Antibody Fv variants against a Pseudomonas LprI-like protein

The target is the lysozyme inhibitor LprI-like N-terminal domain-containing protein from Pseudomonas.

Target sequence: MKVAMSGLLLLLGSTLVHAESAAFGSCMKAAQTTASMSECSQAELKREDARLNQAYKQAMASLEPAQQGKLRDAQRLWLKYRDANCALYYTLTGGTLDILNGGACTLDMTKARADELAGLPEH

Starting antibody Fv: VH: QVQLVQSGAEVKKPGASVKVSCKASGYTFTDSYMHWVRQAPGQGLEWVGWINPSYEQTFYAQKFRGRVTMTRDTSISTAYMELSRLRSDDTAVYYCARDLWLSFPHFFGYWGRGTLVTVSS VL: QAVLTQPPSVSGAPGQRVTISCTGSSSNIGRGFLVHWYQQLPGTAPKLLIYGNNLRPSGVPDRFSGSKSGTSASLAITGLQAEDEADYYCQSYDPSLDSVVFGGGTQLTVL

The predicted pose of the binder on its target:
């Protein structure tokens, strides 16, 4: 599954390191609690989700109707996969820090998918 | 401020359908999942399902599959829940609730005031 | 039948401490899924009180606290006030049901 392979690039994450935004870096430097760190992560996820949605729209515009259907189906499966994969990280220790573990998983997968879709119009 | 404004109370007969609306303001509508939760008179909370407004992707609790449809209109920041083949035990207040996160886990930071749907013959 | 079990009612005097339990199973809370709490004042919609086991949203006073251990969670309210009289619901997730799950609710009475 293309979505699963793209999402599973986490095993290759060291070769696909994505730059953090300056806003995220500044927020994390100021954060003193799990709650404030989680808010930083959610703000960055909101920015990456917007980028993902824009990349999806641009990719759809570059495709013929039959291919648009395939991308739509793949994206809906990818969303389910992201949530299922990151649910593991939300349960790793059973403690409050799992909010950060799951948040990081969700953020990293969203960044990677946005990059993947942004590359599609090249074809 | 975040507001979720729901449509007014409905009285329906068994077998009919009802469509409840939830207009969102004070945030970017597509940034959050919208959930629907119902509460029968004197009873607890029961989750119905969610919609992701960005992709019009939905997920319904097993109990409601085949009878519920969730949609949205992003041009007016409004989510809808339609429940068909109504029964008397569908009488409840139906709440829309904004998910605070864009993904799992789901928890509900903002709620509409609810829409009473009464199903009676 | 609620998936998470709460006592139907609890009571306390002003200024006292009360706790409200939320008991799940190995398929939900016991698998490490987070617990959230809602306050529902009479005639109103629920309001988020605690998320992520023990985190308070902005505007919730620190006399409300949450904890989780094993298959159970607990909401504690200290310095009990008359305005705390409400129904309280816990919430988690159960993957065996593919569902958000709630407790049956606890009616808190302030005597």
């Amino acid at each position: 599954m293309k979505v699963a392979m793209s999402g599973l690039l986490l095993l290759l994450g060291s070769t696909l390191v994505h730059a953090e935004s300056a806003a995220f870096g500044s927020c994390m430097k100021a954060a003193q609690t799990t709650a404030s760190m989680s808010e930083c992560s959610q703000a960055e996820l909101k920015r990456e989700d917007a980028r993902l949605n824009q990349a999806y729209k641009q990719a759809m515009a570059s495709l013929e109707p039959a291919q648009q259907g395939k991308l739509r189906d793949a994206q809906r499966l990818w969303l389910k996969y992201r949530d299922a994969n990151c649910a593991l990280y939300y349960t790793l220790t059973g403690g409050t820090l799992d909010i950060l573990n799951g948040g990081a998983c969700t953020l990293d997968m969203t960044k990677a998918r946005a990059d993947e879709l942004a590359g599609l119009p090249e074809h | 401020q975040v507001q979720l404004v729901q449509s007014g109370a409905e009285v329906k007969k068994p077998g009919a359908s009802v469509k409840v609306s939830c207009k969102a303001s004070g945030y970017t509508f597509t940034d959050s999942y919208m959930h629907w939760v119902r509460q029968a008179p004197g009873q607890g909370l029961e989750w119905v399902g969610w919609i992701n407004p960005s992709y019009e992707q939905t997920f319904y609790a097993q109990k409601f599959r085949g009878r519920v449809t969730m949609t949205r209109d992003t041009s007016i920041s409004t989510a809808y829940m339609e429940l068909s083949r109504l029964r008397s035990d569908d009488t409840a207040v139906y709440y829309c609730a904004r998910d605070l996160w864009l993904s799992f886990p789901h928890f509900f930071g903002y709620w509409g005031r609810g829409t009473l749907v009464t199903v009676s013959s | 039948q609620a998936v998470l079990t709460q006592p139907p009612s609890v009571s306390g005097a002003p200024g006292q401490r009360v706790t409200i339990s939320c008991t799940g199973s190995s398929s939900n809370i016991g698998r490490g899924f987070l617990v959230h709490w809602y306050q529902q004042l009479p005639g109103t919609a629920p309001k988020l009180l605690i998320y992520g086991n023990n985190l308070r949203p902005s505007g919730v006073p620190d006399r409300f606290s949450g904890s989780k251990s094993g298959t159970s969670a607990s909401l504690a309210i200290t310095g009990l006030q008359a305005e705390d009289e409400a129904d309280y619901y816990c919430q988690s997730y159960d993957p065996s049901l593919d569902s958000v799950v709630f407790g049956g609710g606890t009616q808190l009475t302030v005597l």

Nothing here rests on measurement: every structure and outcome is a computed prediction.

The first mutant, H:Asn52Leu/H:Trp101His, is predicted to impair binding relative to the starting design, our initial reference. (H: and L: mark the heavy and light chains, each numbered sequentially; target residues have no prefix.) H:Asn52 only grazes Leu79, whereas H:Trp101 in CDR-H3 rests against Gln42, Tyr90 and Ile99. The mutant cannot be placed reliably on the target, so its contacts are unknown and neither substitution can be singled out.

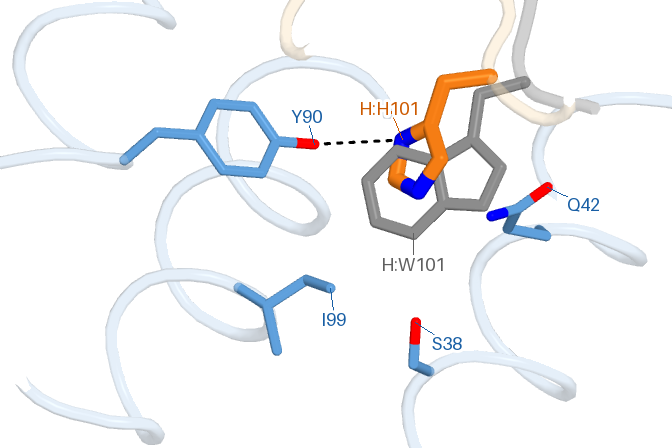
H:Trp101His near Gln42, Tyr90 and Ile99, with the old side chain gray, the new one orange and target residues blue. Only one of the repeated predictions is pictured each time, with dashes for its possible hydrogen bonds; a bond that most other predictions lack is treated as absent in the text.

H:Phe104Tyr is predicted to be deleterious. This CDR-H3 phenylalanine lies against Asp83, Ala87 and Tyr90 on a target helix and has a backbone hydrogen bond to Tyr90. The added hydroxyl may be hard to accommodate there, but the mutant's model is too uncertain to show this.

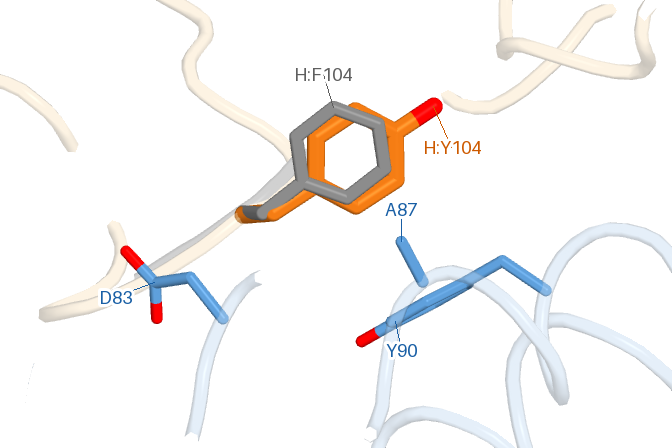
H:Phe104Tyr beside Asp83, Ala87 and Tyr90.

H:Ser54Phe/L:Arg31Ala gives a large predicted gain. In CDR-H2, the serine's hydrogen bond to Asn53 gives way to a ring that covers Asn53, Tyr56 and Lys57. In CDR-L1, arginine and alanine alike only brush Thr91. Elsewhere, H:Trp101 switches from packing to hydrogen bonding with Tyr90, and L:Gly52 gains a backbone hydrogen bond to Thr96. The ring's broader coverage of the helix is a plausible cause, although the substitutions are not separated. Both are carried into the new reference.

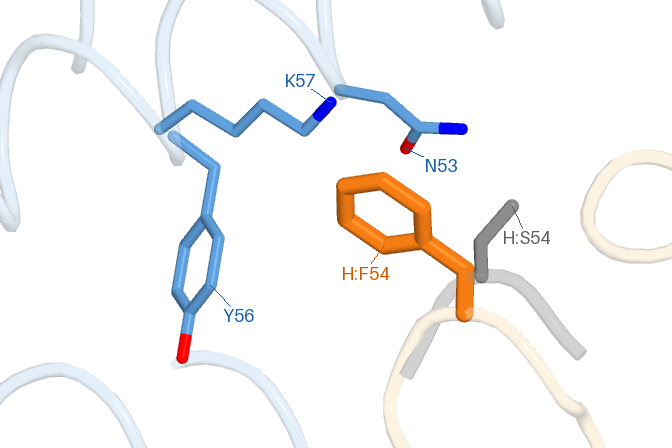
H:Ser54Phe with Asn53, Tyr56 and Lys57.

H:Tyr55Leu/H:Glu56Tyr brings a large predicted loss. H:Tyr55 in CDR-H2 hydrogen bonds to Asn53 and Gln75 while packing against them, Tyr56 and Leu79. Leucine retains much of the packing and a backbone bond to Arg76, but neither side-chain hydrogen bond. H:Tyr56 adds a backbone bond to Arg76, which the glutamate hardly reached, while CDR-L2 loses bonds to Thr96. The pair suggests that the H:Tyr55 site suits a ring with a polar tip.

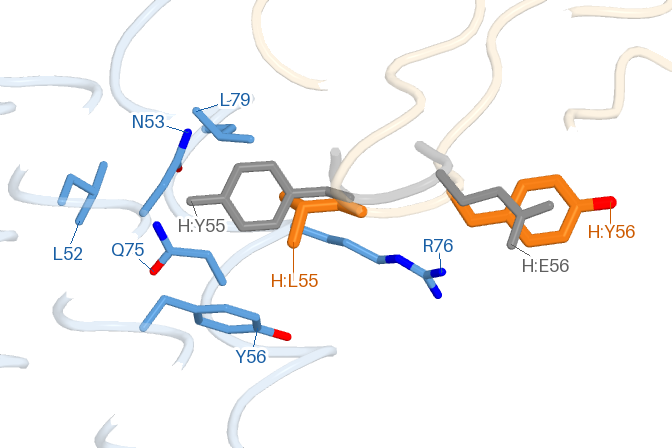
H:Tyr55Leu/H:Glu56Tyr among Asn53, Tyr56, Gln75, Arg76 and Leu79.

H:Trp101Tyr/H:Phe104Tyr is predicted to impair binding. H:Tyr101 still meets Gln42 and hydrogen bonds to Ser38, but gives up Ile99 and Tyr90. H:Tyr104 stays against Ala87 and Tyr90, trading packing with Asp83 for a backbone hydrogen bond. Neighbouring CDR-H3 residues gain bonds to Arg82 and Thr106, while CDR-L2 loses bonds to Thr96. New hydrogen bonds need not pay for the contacts they displace.

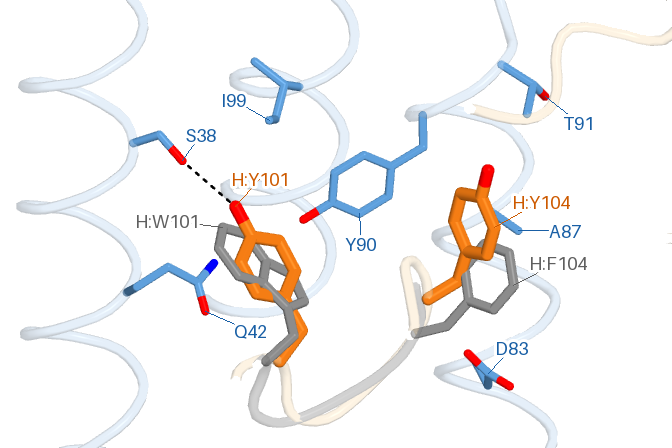
H:Trp101Tyr/H:Phe104Tyr with Ser38, Gln42, Asp83, Ala87, Tyr90 and Ile99.

H:Ser103His/L:Gly52Ser is predicted to be strongly deleterious. H:Ser103 sits loosely near Arg82, Asp83 and Thr106; histidine presses against Tyr90 and Thr106 and hydrogen bonds to Tyr90, which loses its bond to H:Trp101. In CDR-L2, serine lacks the glycine's backbone bond to Thr96 and merely skims Ile99, and L:Asn54 and L:Leu55 stop packing against Thr96. One or both positions may need to stay small.

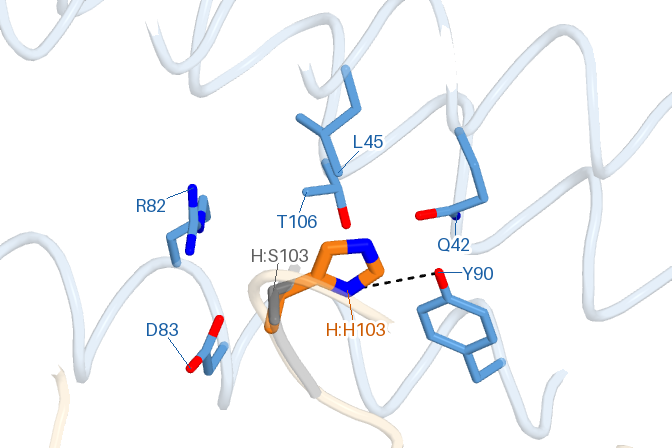
H:Ser103His near Arg82, Asp83, Tyr90 and Thr106.

For H:Trp101Phe/H:Pro105Val, the predicted loss is large. Phenylalanine makes no lasting contact where tryptophan reached Gln42, Tyr90 and Ile99, whereas valine preserves the proline's contact with Tyr90. H:Leu102 also lets go of Lys46, and CDR-L2 bonds to Thr96 disappear. The lost contacts could be responsible, as could a looser CDR-H3 without proline's backbone restraint.

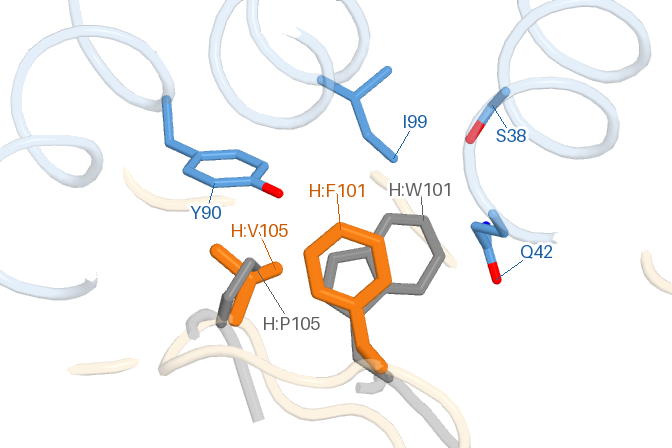
H:Trp101Phe/H:Pro105Val alongside Gln42, Tyr90 and Ile99.

H:Tyr33Leu/L:Asn53Ser is predicted to be neutral. H:Tyr33 in CDR-H1 only skirts Arg82 and Asp83, and leucine has no stable contact. L:Asn53 lightly touches Gly94, Gly95 and Thr96, and serine only Thr96. Such marginal contacts appear to matter little. The hydrogen bonds from H:Trp101 to Tyr90 and L:Gly52 to Thr96 also go, with packing gained elsewhere, so neither seems indispensable. The reference stays.

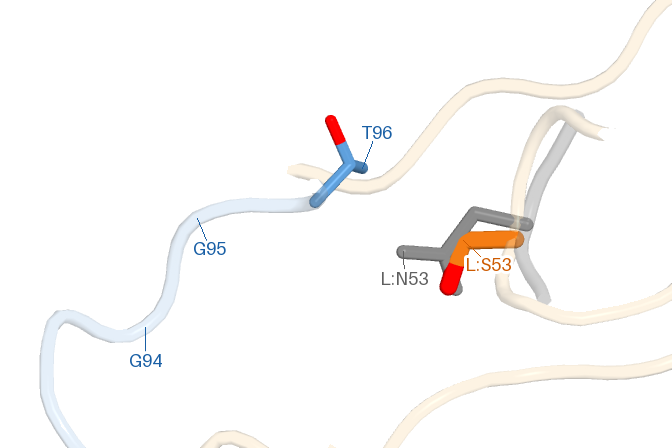
L:Asn53Ser next to Gly94, Gly95 and Thr96.

L:Tyr51Asn is a predicted loss. This framework tyrosine leans on Ile99, while the shorter, polar asparagine holds no contact with the target. Nearby L:Gly52 and L:Asn54 lose their hydrogen bonds to Thr96. The ring probably both covers the hydrophobic isoleucine and supports CDR-L2, illustrating how framework residues can belong to an interface.

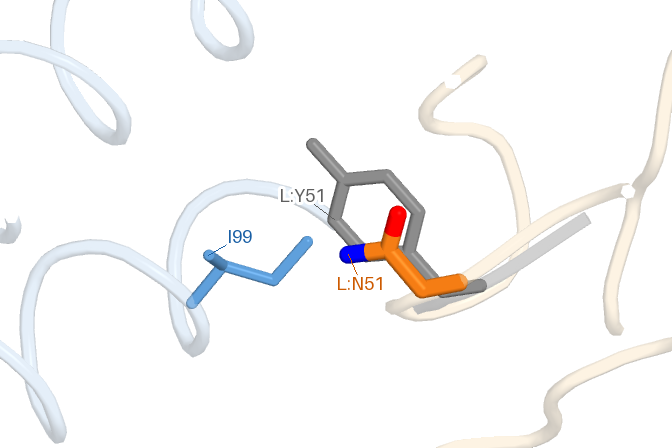
L:Tyr51Asn beside Ile99.

H:Phe54Gln/L:Phe33Ser is predicted to impair binding severely. Glutamine keeps the contact with Asn53 but abandons Tyr56 and Lys57. In CDR-L1, serine scarcely reaches Thr91, against which the phenylalanine rested. A new hydrogen bond from H:Tyr33 to Asp83 does not compensate. Lost aromatic packing is the likely cause, though each ring's share is unknown.

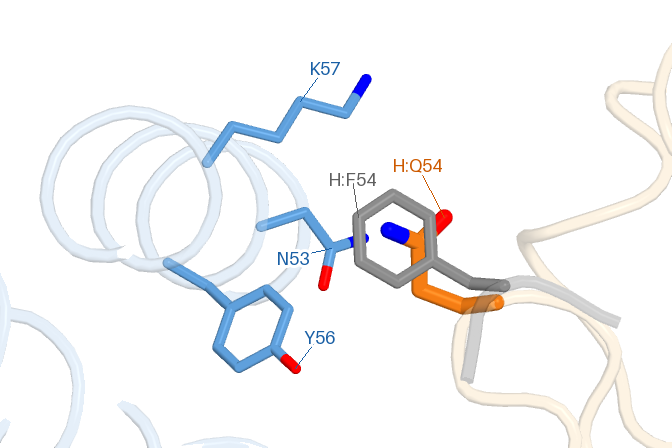
H:Phe54Gln with Asn53, Tyr56 and Lys57.

L:Asn54Asp is predicted to improve binding. Both side chains pack against Thr96 and hydrogen bond to it, so the contacts do not explain the gain. Aspartate has nearly the shape of asparagine, and its charged carboxylate may simply be the stronger acceptor at this CDR-L2 site. This mutant becomes the reference.

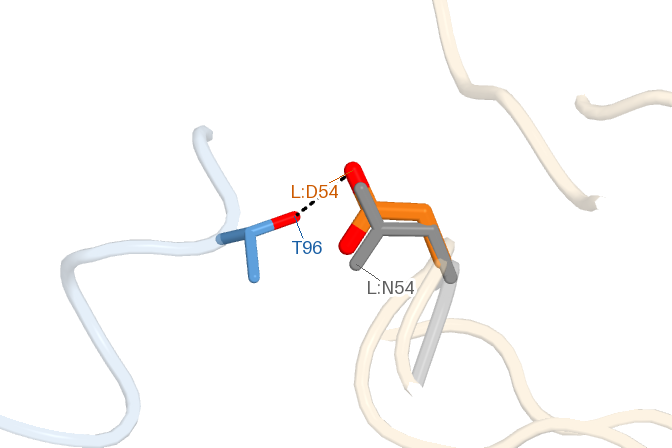
L:Asn54Asp next to Thr96.

The predicted effect of L:Phe33Tyr is neutral. Either ring lies against Thr91, and the hydroxyl adds no contact. This position seems to tolerate the same chemical change that was unfavourable at H:Phe104. The reference keeps phenylalanine.

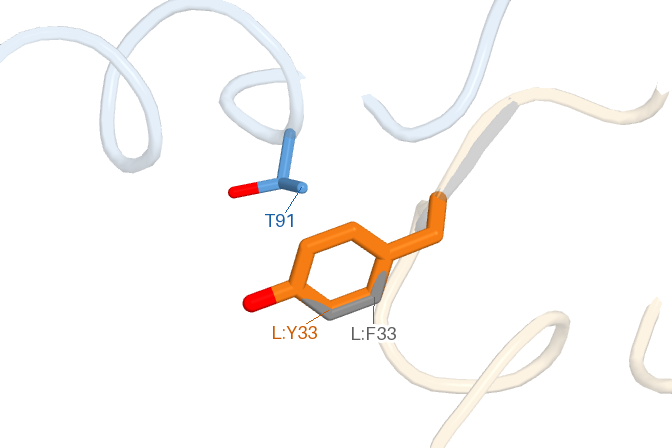
L:Phe33Tyr beside Thr91.

H:Trp101Thr is predicted to be deleterious. Tryptophan spans Gln42 and Ile99 and hydrogen bonds to Tyr90, whereas threonine only just reaches Gln42. Added contacts from H:Leu102 to Asp49 and H:Phe104 to Tyr90 do not make up the difference. Threonine is presumably too short for this site.

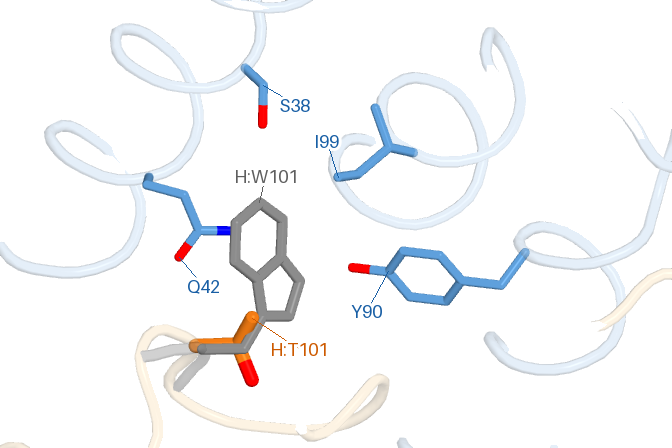
H:Trp101Thr near Ser38, Gln42, Tyr90 and Ile99.

L:Gly52Pro produces a predicted loss. Proline gains packing against Ile99 but forfeits the backbone hydrogen bond to Thr96, and L:Leu55 comes away from Thr34 and Ile99. Since a neutral mutant also lacked that bond, the cost may lie more in how a bulkier, rigid residue reshapes CDR-L2.

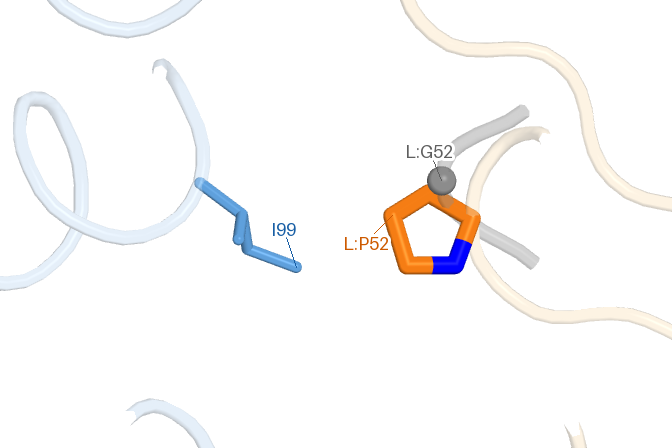
L:Gly52Pro alongside Ile99.

H:Leu102Tyr is predicted to impair binding. Leucine in CDR-H3 sits against Leu45 and Lys46; tyrosine keeps both and adds Asp49. The contacts offer no explanation for the loss, though a long, rigid ring may fit this helical surface less comfortably.

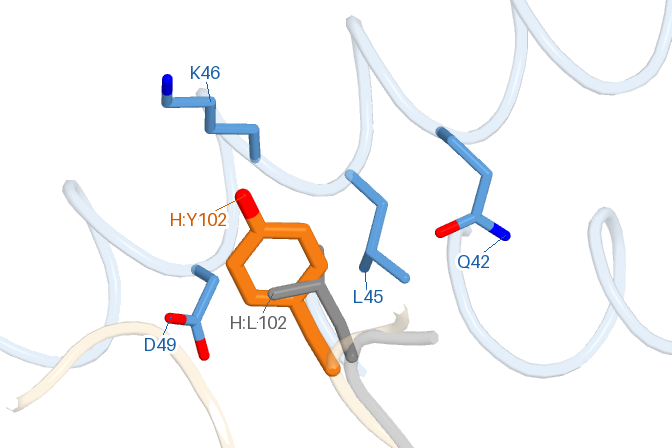
H:Leu102Tyr with Gln42, Leu45, Lys46 and Asp49.

H:Ser32Tyr/H:Gln57Asp is predicted to be beneficial. H:Gln57 in CDR-H2 packs against Arg76 and Leu79 and hydrogen bonds to the Arg76 backbone. Aspartate retains only the Arg76 packing but forms a salt bridge with Lys80, and neighbouring H:Glu56 gains a backbone bond to Arg76. In CDR-H1, tyrosine grazes Lys46 where serine had no persistent contact. Matching an acid to this basic patch is the likelier explanation, but the tyrosine may contribute. Both substitutions enter the reference.

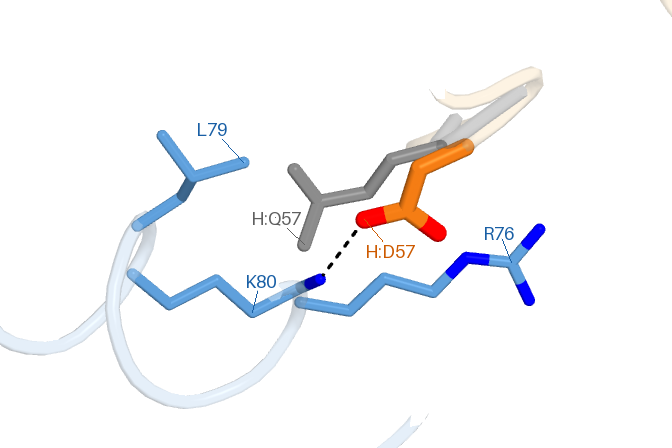
H:Gln57Asp near Arg76, Leu79 and Lys80.

H:Trp101His alone is predicted to be neutral. Histidine remains against Gln42 while relinquishing Tyr90 and Ile99. Other residues may compensate, as L:Tyr51 regains Ile99 and H:Phe104 forms a backbone bond to Tyr90. The first mutant's predicted loss may therefore reflect H:Asn52Leu or its different background. The reference retains tryptophan.

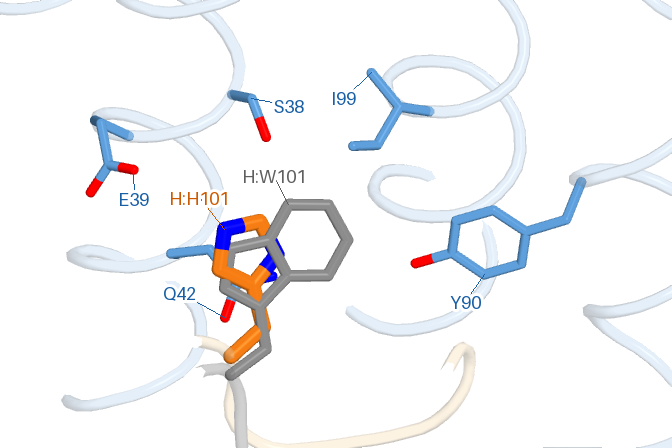
H:Trp101His among Ser38, Glu39, Gln42, Tyr90 and Ile99.

The best design of the series carries H:Ser32Tyr/H:Ser54Phe/H:Gln57Asp/L:Arg31Ala/L:Asn54Asp. It shows a large predicted gain over the start, with a confidently modelled interface.

Final sequence: VH: QVQLVQSGAEVKKPGASVKVSCKASGYTFTDYYMHWVRQAPGQGLEWVGWINPFYEDTFYAQKFRGRVTMTRDTSISTAYMELSRLRSDDTAVYYCARDLWLSFPHFFGYWGRGTLVTVSS VL: QAVLTQPPSVSGAPGQRVTISCTGSSSNIGAGFLVHWYQQLPGTAPKLLIYGNDLRPSGVPDRFSGSKSGTSASLAITGLQAEDEADYYCQSYDPSLDSVVFGGGTQLTVL

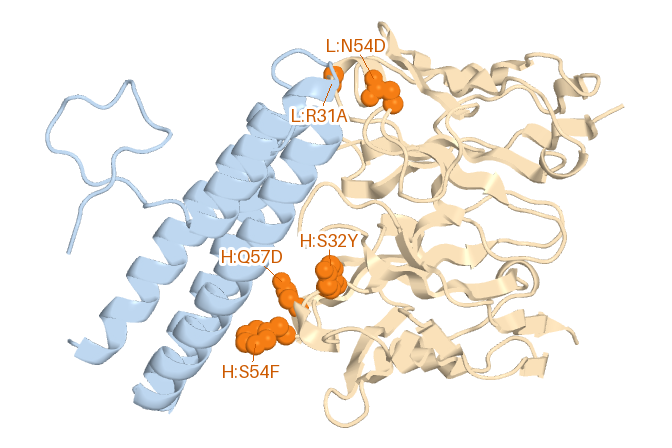
The final complex, with the target pale blue, the binder pale orange and side chains that differ from the start as orange spheres.

Against this target, the predictions favor aromatic side chains laid on its helices, supported by well-placed acids. In CDR-H2, that means H:Phe54 across Asn53, Tyr56 and Lys57, H:Tyr55 hydrogen bonding to Asn53 and Gln75, and H:Asp57 facing Lys80, although each was varied only in pairs. In CDR-H3, they favor H:Leu102 near Lys46 and Asp49, H:Phe104 and H:Pro105 against Tyr90, and tryptophan at H:101 to reach Gln42, with histidine tolerated in the best design. On the light chain, they favor L:Asp54 at Thr96, a flexible L:Gly52, a ring at L:51, and phenylalanine or tyrosine at L:33 against Thr91.

The predictions argue against tyrosine at H:102 or H:104, short polar residues at H:101 or L:51, and proline at L:52. Less specifically, the paired substitutions warn against stripping the CDR-H2 rings or enlarging H:Ser103. An extra contact is not enough to produce a predicted gain, so each substitution should also be judged by what its neighbours lose.